Substitutions in a minibinder against a bacterial acyl-CoA thioesterase

The target was a bacterial acyl-CoA thioesterase, or possibly one domain of it. Its site combined an exposed strand edge, neighboring helices and hydrophobic loop residues.

Target sequence: MSHSISASVRLKVPYYDVDLMQVVWNGNYLKYFEVARQALFRECGLDLRHYLEEKKYVFPVIRSMIKHVRPLRVDDDFVCTAVLKEAKVKIVLEFEIKRISDGQVCAKGRSEQAALLLPEMEMAFKIPEEIQKALSGDRRPNGS

Starting binder, 64 residues: GFDFDEDDDGNMYSFDILEEFLSLLRKLKDGEITVEEAIAIAENEDVKLFFEKYPEEFKKIFKQ

Co-folded model of the target and the binder:
Amino acid sequence: MSHSISASVRLKVPYYDVDLMQVVWNGNYLKYFEVARQALFRECGLDLRHYLEEKKYVFPVIRSMIKHVRPLRVDDDFVCTAVLKEAKVKIVLEFEIKRISDGQVCAKGRSEQAALLLPEMEMAFKIPEEIQKALSGDRRPNGS
Amino acid sequence: GFDFDEDDDGNMYSFDILEEFLSLLRKLKDGEITVEEAIAIAENEDVKLFFEKYPEEFKKIFKQ
């Protein structure tokens, strides 16, 4: 099918993201994944705030998964990469955090987002077609 | 590319968080809490991030 869409962001672990052992605590990985997710949506030309304002749909994460491979520590520079896996029934993204200093994978993630209509709180059966098209559109980033 | 495999690498944590989202959304819809209170109550970071992303838009939708 189409090539996978992805985006990467470079981040640094701030002092307030770590526990007393100066290691990033688990919840803060979700913040890093969120930055990469927004970068991926931006690359696809999706403005979900505008979509919420115009169509009243939101796309909450309804399931998330984190794998901790190696710890990240305060002041580590890392790259967080989000890759689109699916966008039909749910938006499924996978994430990888790789430390820049040694190239080691420190964490992996996966998120599943569903479409929810507000204020009715109705779960959509599938992701709206416009968003499916933007996320899985016929793109060829490497001239294949 | 990289793979996410639920069974093989490192320590894995998995969360089904739909119930928390729906619970807080119902309280917002019913006027029981504000968006700021939803953020403060949220236990899962994905839920907290959801409400932090569009606070003014949620206020308009739920007439807060």

The binder's strand paired with target S64 and I66, its helices covered the patch around target P60, L118 and M121, and its N-terminal loop lay across the target's sheet. All structures and outcomes here were computed, and none was tested experimentally. Each variant was built on, and compared with, the best design so far, called the incumbent. Residues not marked as the target's belong to the binder.

1. The binder bearing S to K at position 14, F to L at 15 and K to M at 53 was predicted to stick less well than the starting design. L15 kept the strand's backbone hydrogen bond to target S64, while M53 gave up a salt bridge to target E34. K14 rested against target M65, where its positive charge may have suited the nearby target R63 poorly.

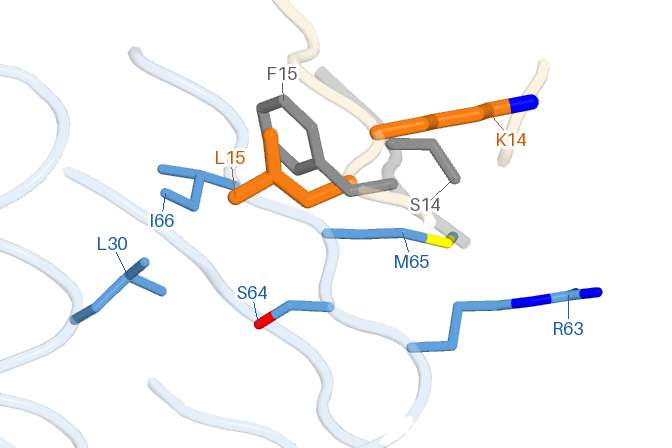
Positions 15 (F to L) and 14 (S to K) near target R63, S64 and M65, with old side chains gray, new ones orange and target residues blue. Each close-up shows one of several predicted models, with close polar atoms joined by dashes; some don't hold up in repeat predictions, and the text doesn't count them.

2. With M to E at position 12, S to E at 14 and I to P at 17, predicted affinity rose, and this variant became the incumbent. On the strand, E12 met target M65 and E14 formed a salt bridge with target R63. P17, lacking an amide hydrogen, lost a backbone hydrogen bond to target I62 but still nestled against it and target V61. Proline may have steadied the start of the first helix, though no substitution was isolated.

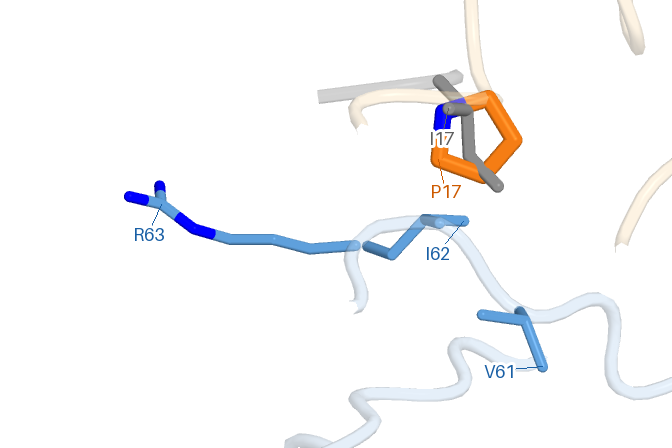
I to P at position 17, beside target V61, I62 and R63.

3. As I read the prediction, F to Y at position 4, F to Y at 50 and E to R at 57 were a large loss for binding. Y4 left the target surface around K67 and K108, and F2 lost contacts too. Y50 added a hydrogen bond to the backbone of target F59, while R57 switched salt-bridge partners from target R49 to target E53. Those new polar contacts evidently did not make up for the other changes.

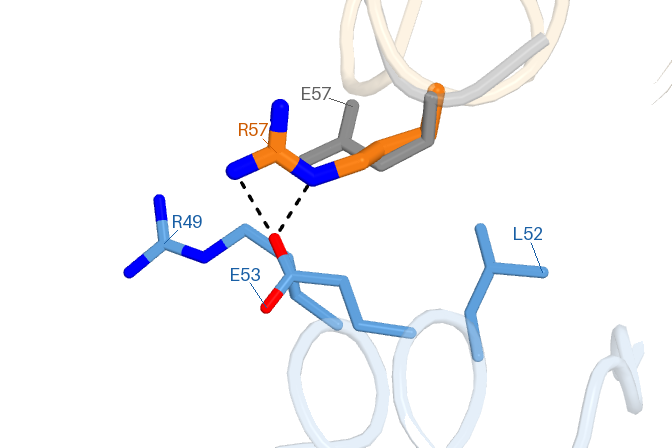
E to R at position 57, with target R49, L52 and E53.

4. After E to D at position 12, D to E at 16 and L to R at 25, the modelled interface was plausibly much less stable. D12 shifted from target M65 to K67, and E16 remained peripheral. R25, in the first helix, lay against target L118 and M121, where a charge would be costly to shield from water. That made it the likeliest culprit.

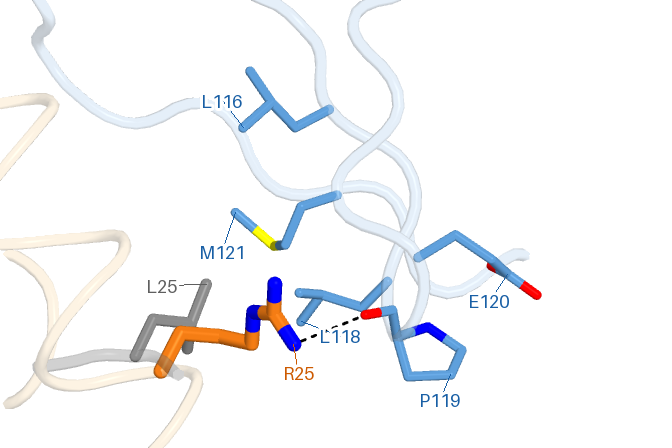
L to R at position 25, facing target L118 and M121.

5. It seemed from the prediction that the variant with D to L at position 5, E to D at 14 and Y to P at 54 bound far less strongly. No reliable pose emerged, so contacts could not explain the result. Proline did remove a ring that had leaned on target R49 and L52, and may have distorted that loop.

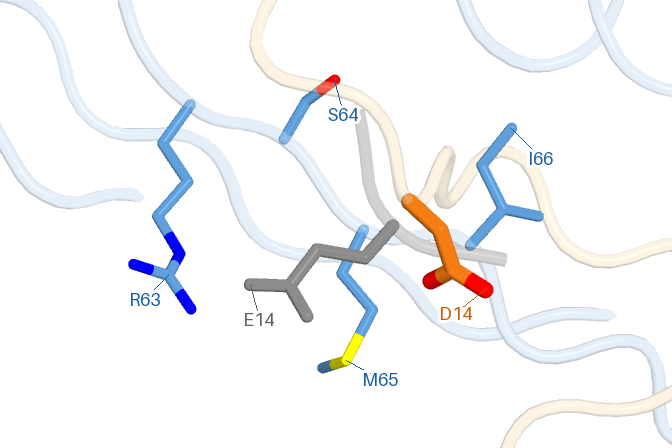
E to D at position 14, overlaid on the earlier design's pose near target R63, S64 and M65.

6. The binder carrying E to D at position 14, F to Y at 50 and E to M at 57 was expected to stick far less well. D14 retained the salt bridge to target R63, but M57 could not pair with target R49. Y50 again reached the backbone of target F59. As in variant 3, either the added hydroxyl in a hydrophobic patch or the missing glutamate at 57 could have been responsible.

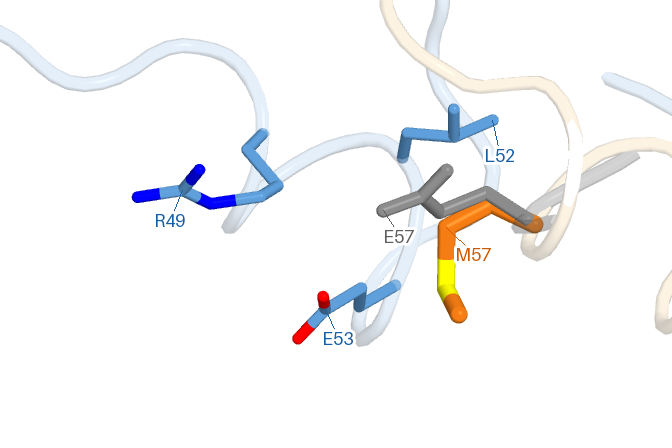
E to M at position 57, next to target R49, L52 and E53.

7. For F to Q at position 4, N to T at 11 and L to Y at 49, computed affinity fell. T11 preserved the backbone bond to target H68, and Y49 touched target L30 and K31. Polar Q4 found no lasting contact, and F2 again lost part of its hold, suggesting that F4 helped seat the whole N-terminal loop.

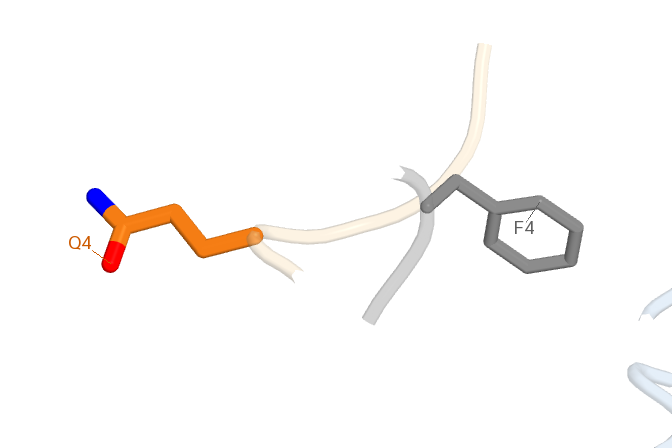
F to Q at position 4, with the old binder overlaid on the new pose and no target residue close enough to draw.

8. I took E to Y at position 12, F to Q at 15 and L to I at 22 to be a predicted loss for binding. Y12 moved to target K67, and I22 made fuller contact with target M121. Q15 kept its backbone bond but lost the ring's packing against target I66. Together with variant 1, this hinted that the side chain at 15 mattered as well as the strand pairing.

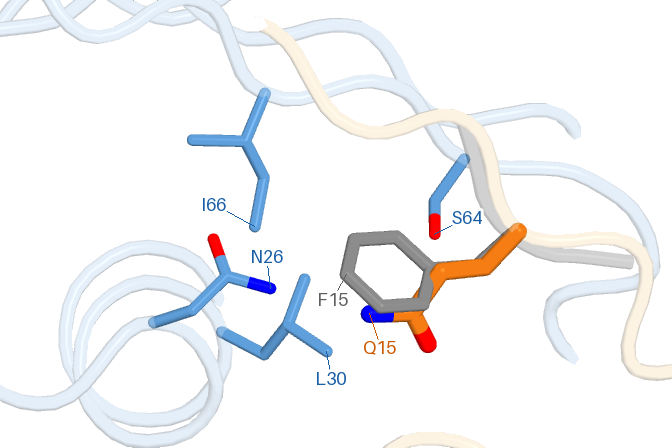
F to Q at position 15, near target L30, S64 and I66.

9. Following D to E at position 3, F to I at 50 and K to L at 53, the predicted interface was plausibly more stable, and this variant became the incumbent. E3 kept a backbone hydrogen bond with target K108, and the smaller I50 still covered target V58 and P60. L53 surrendered the salt bridge to target E34, which therefore looked dispensable. Aliphatic side chains may have fitted this helix face better, but the contacts did not clearly explain the gain.

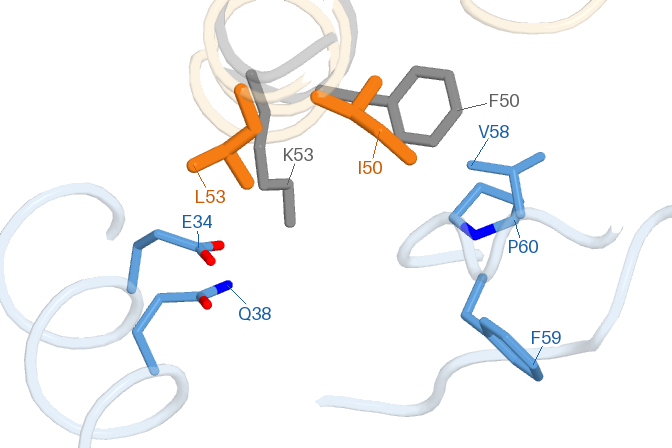
Positions 53 (K to L) and 50 (F to I), with target E34, V58 and P60.

10. The variant with D to I at position 16, P to F at 17 and I to W at 61 appeared, in the model, to bind far less strongly. It had no trustworthy pose. P17 had fitted against target V61 and I62, and I61 among target L52, K56, L118 and P119, so large rings might have crowded either place.

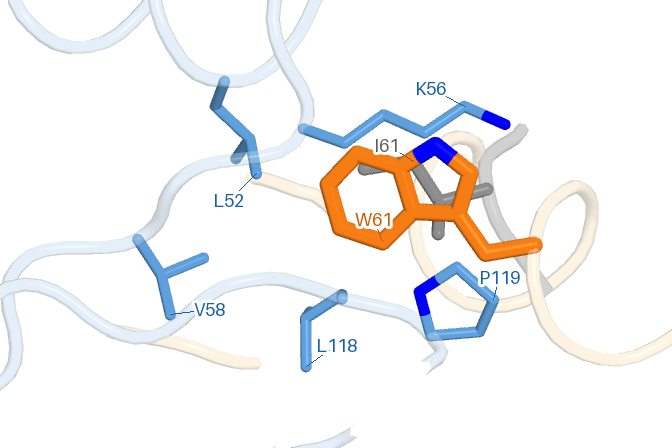
I to W at position 61, among target L52, K56, L118 and P119.

11. With F to L at position 2, L to Q at 22 and L to F at 49, the binder was predicted to stick less well. L2 no longer lay on the sheet around target V83 and F95. Q22 kept target M121 but lost target L116, a poor partner for a polar amide. F49 shifted from target K31 toward Q38. Any of these could have contributed.

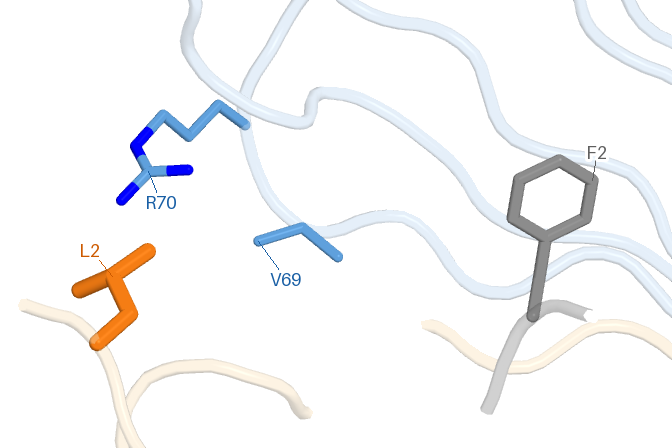
F to L at position 2, with the old binder overlaid on the new pose, near target V69 and R70.

12. For E to I at position 12, L to M at 18 and I to F at 61, predicted affinity dropped sharply. I12 lost target M65, M18 added target M123, and F61 lost target L52. These modest changes did not account for the size of the drop, although a second poor result with a ring at 61 suggested a preference for isoleucine's shape.

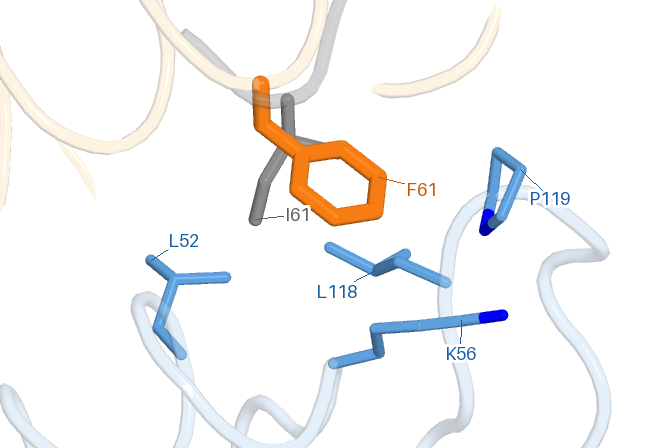
I to F at position 61, with target L52, K56, L118 and P119.

13. To my eye, E to D at position 12, N to D at 44 and L to A at 49 left predicted binding about level, so the incumbent stayed. D12 held only target K67, D44 merely grazed target L30, and A49 kept target E34 while losing K31. Position 49 apparently needed little bulk, and D12 now looked an unlikely cause of variant 4's decline.

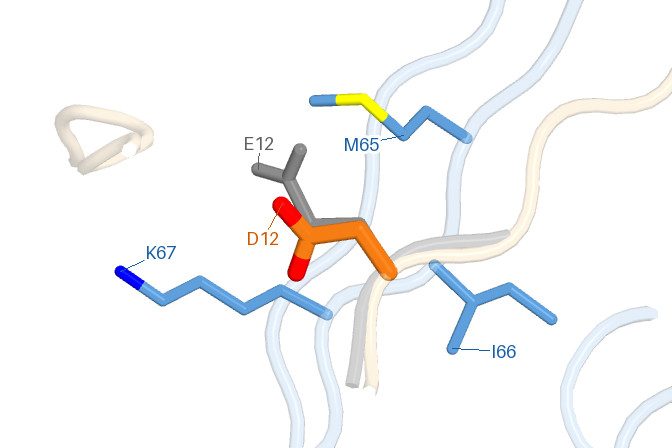
E to D at position 12, beside target M65, I66 and K67.

14. After F to D at position 2, E to K at 14 and Y to E at 54, the computed interface was plausibly far less stable. The pose shifted, and neither D2 nor E54 held on to the target. K14 met target M65, replacing a glutamate whose salt bridge had already faded in the incumbent. Swapping Y54 for a carboxylate probably left target L48 and L52 poorly covered.

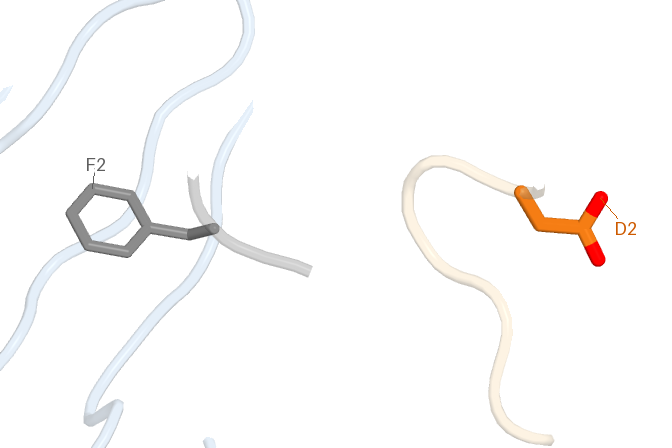
F to D at position 2, with the old binder overlaid on the new pose and no target residue within drawing range.

15. It seemed that the variant with F to Y at position 2, D to Y at 16 and Y to F at 54 had about the incumbent's predicted affinity, and it was not kept. F54 preserved packing on target L48, R49 and L52, suggesting that the ring mattered more than the hydroxyl. Y2 came away from the target, so either F2's contacts were not essential or Y16's new contact with target R63 compensated.

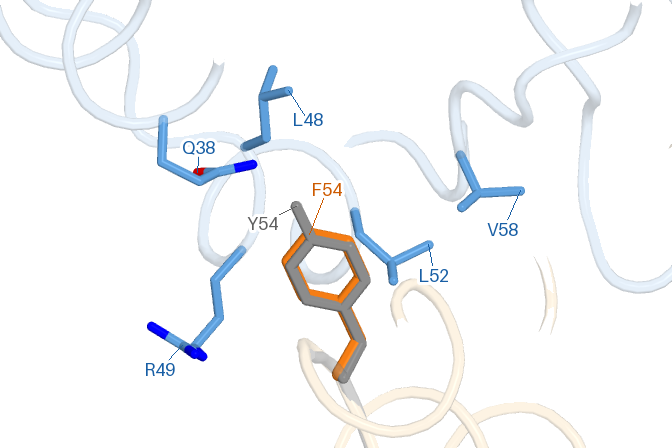
Y to F at position 54, against target L48, R49 and L52.

16. The binder bearing D to E at position 16, L to M at 49 and I to M at 50 was predicted to stick about as well as the incumbent, which remained. E16 stayed peripheral, M49 kept target K31 and E34, and M50 kept target V58 and P60. Flexible hydrophobic chains apparently served equally well here, and the tolerance of E16 pointed further toward R25 in variant 4.

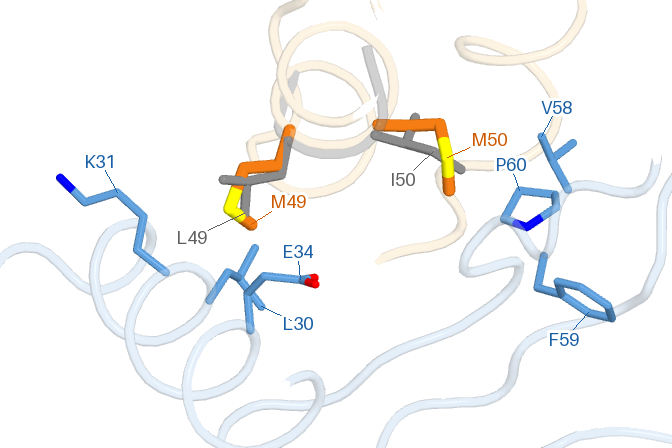
Positions 49 (L to M) and 50 (I to M), facing target K31, E34, V58 and P60.

The best design was variant 9, carrying E3, E12, E14, P17, I50 and L53. It had a confidently modelled interface and was predicted to bind far better than the start.

Final sequence: GFEFDEDDDGNEYEFDPLEEFLSLLRKLKDGEITVEEAIAIAENEDVKLIFELYPEEFKKIFKQ

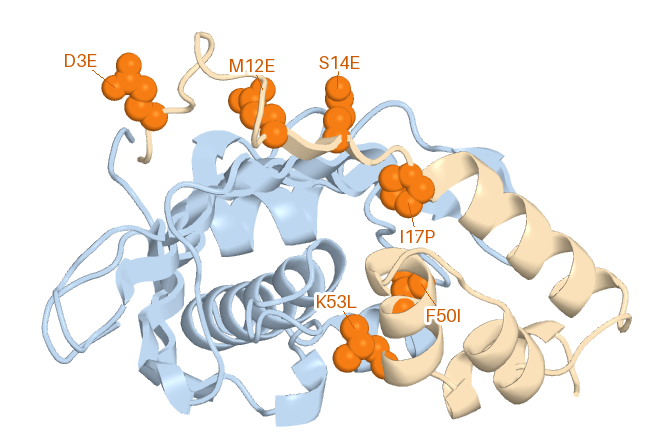
The final complex, with the target pale blue, the binder pale orange and side chains that differ from the start as orange spheres.

The predictions favored backbone pairing from binder positions 11, 13 and 15 to target H68, I66 and S64, flanked by hydrophobic packing. Because substitutions came in groups, each side-chain preference remained an inference. The better designs had phenylalanine at 4 and 15, proline at 17, and leucine at 22 and 25 against target L116, L118 and M121. Further along, they favored isoleucine or methionine at 50 over target V58 and P60, an aromatic ring at 54, glutamate at 57 beside target R49, and isoleucine at 61. Positions 12, 16 and 49 allowed some variation, and position 53 needed no salt bridge. The choices to avoid were a charge at 25 or 54, proline at 54, tyrosine or glutamine at 4, lysine at 14, and larger rings at 49 or 61. Tyrosine at 50 was also suspect, despite its extra hydrogen bond.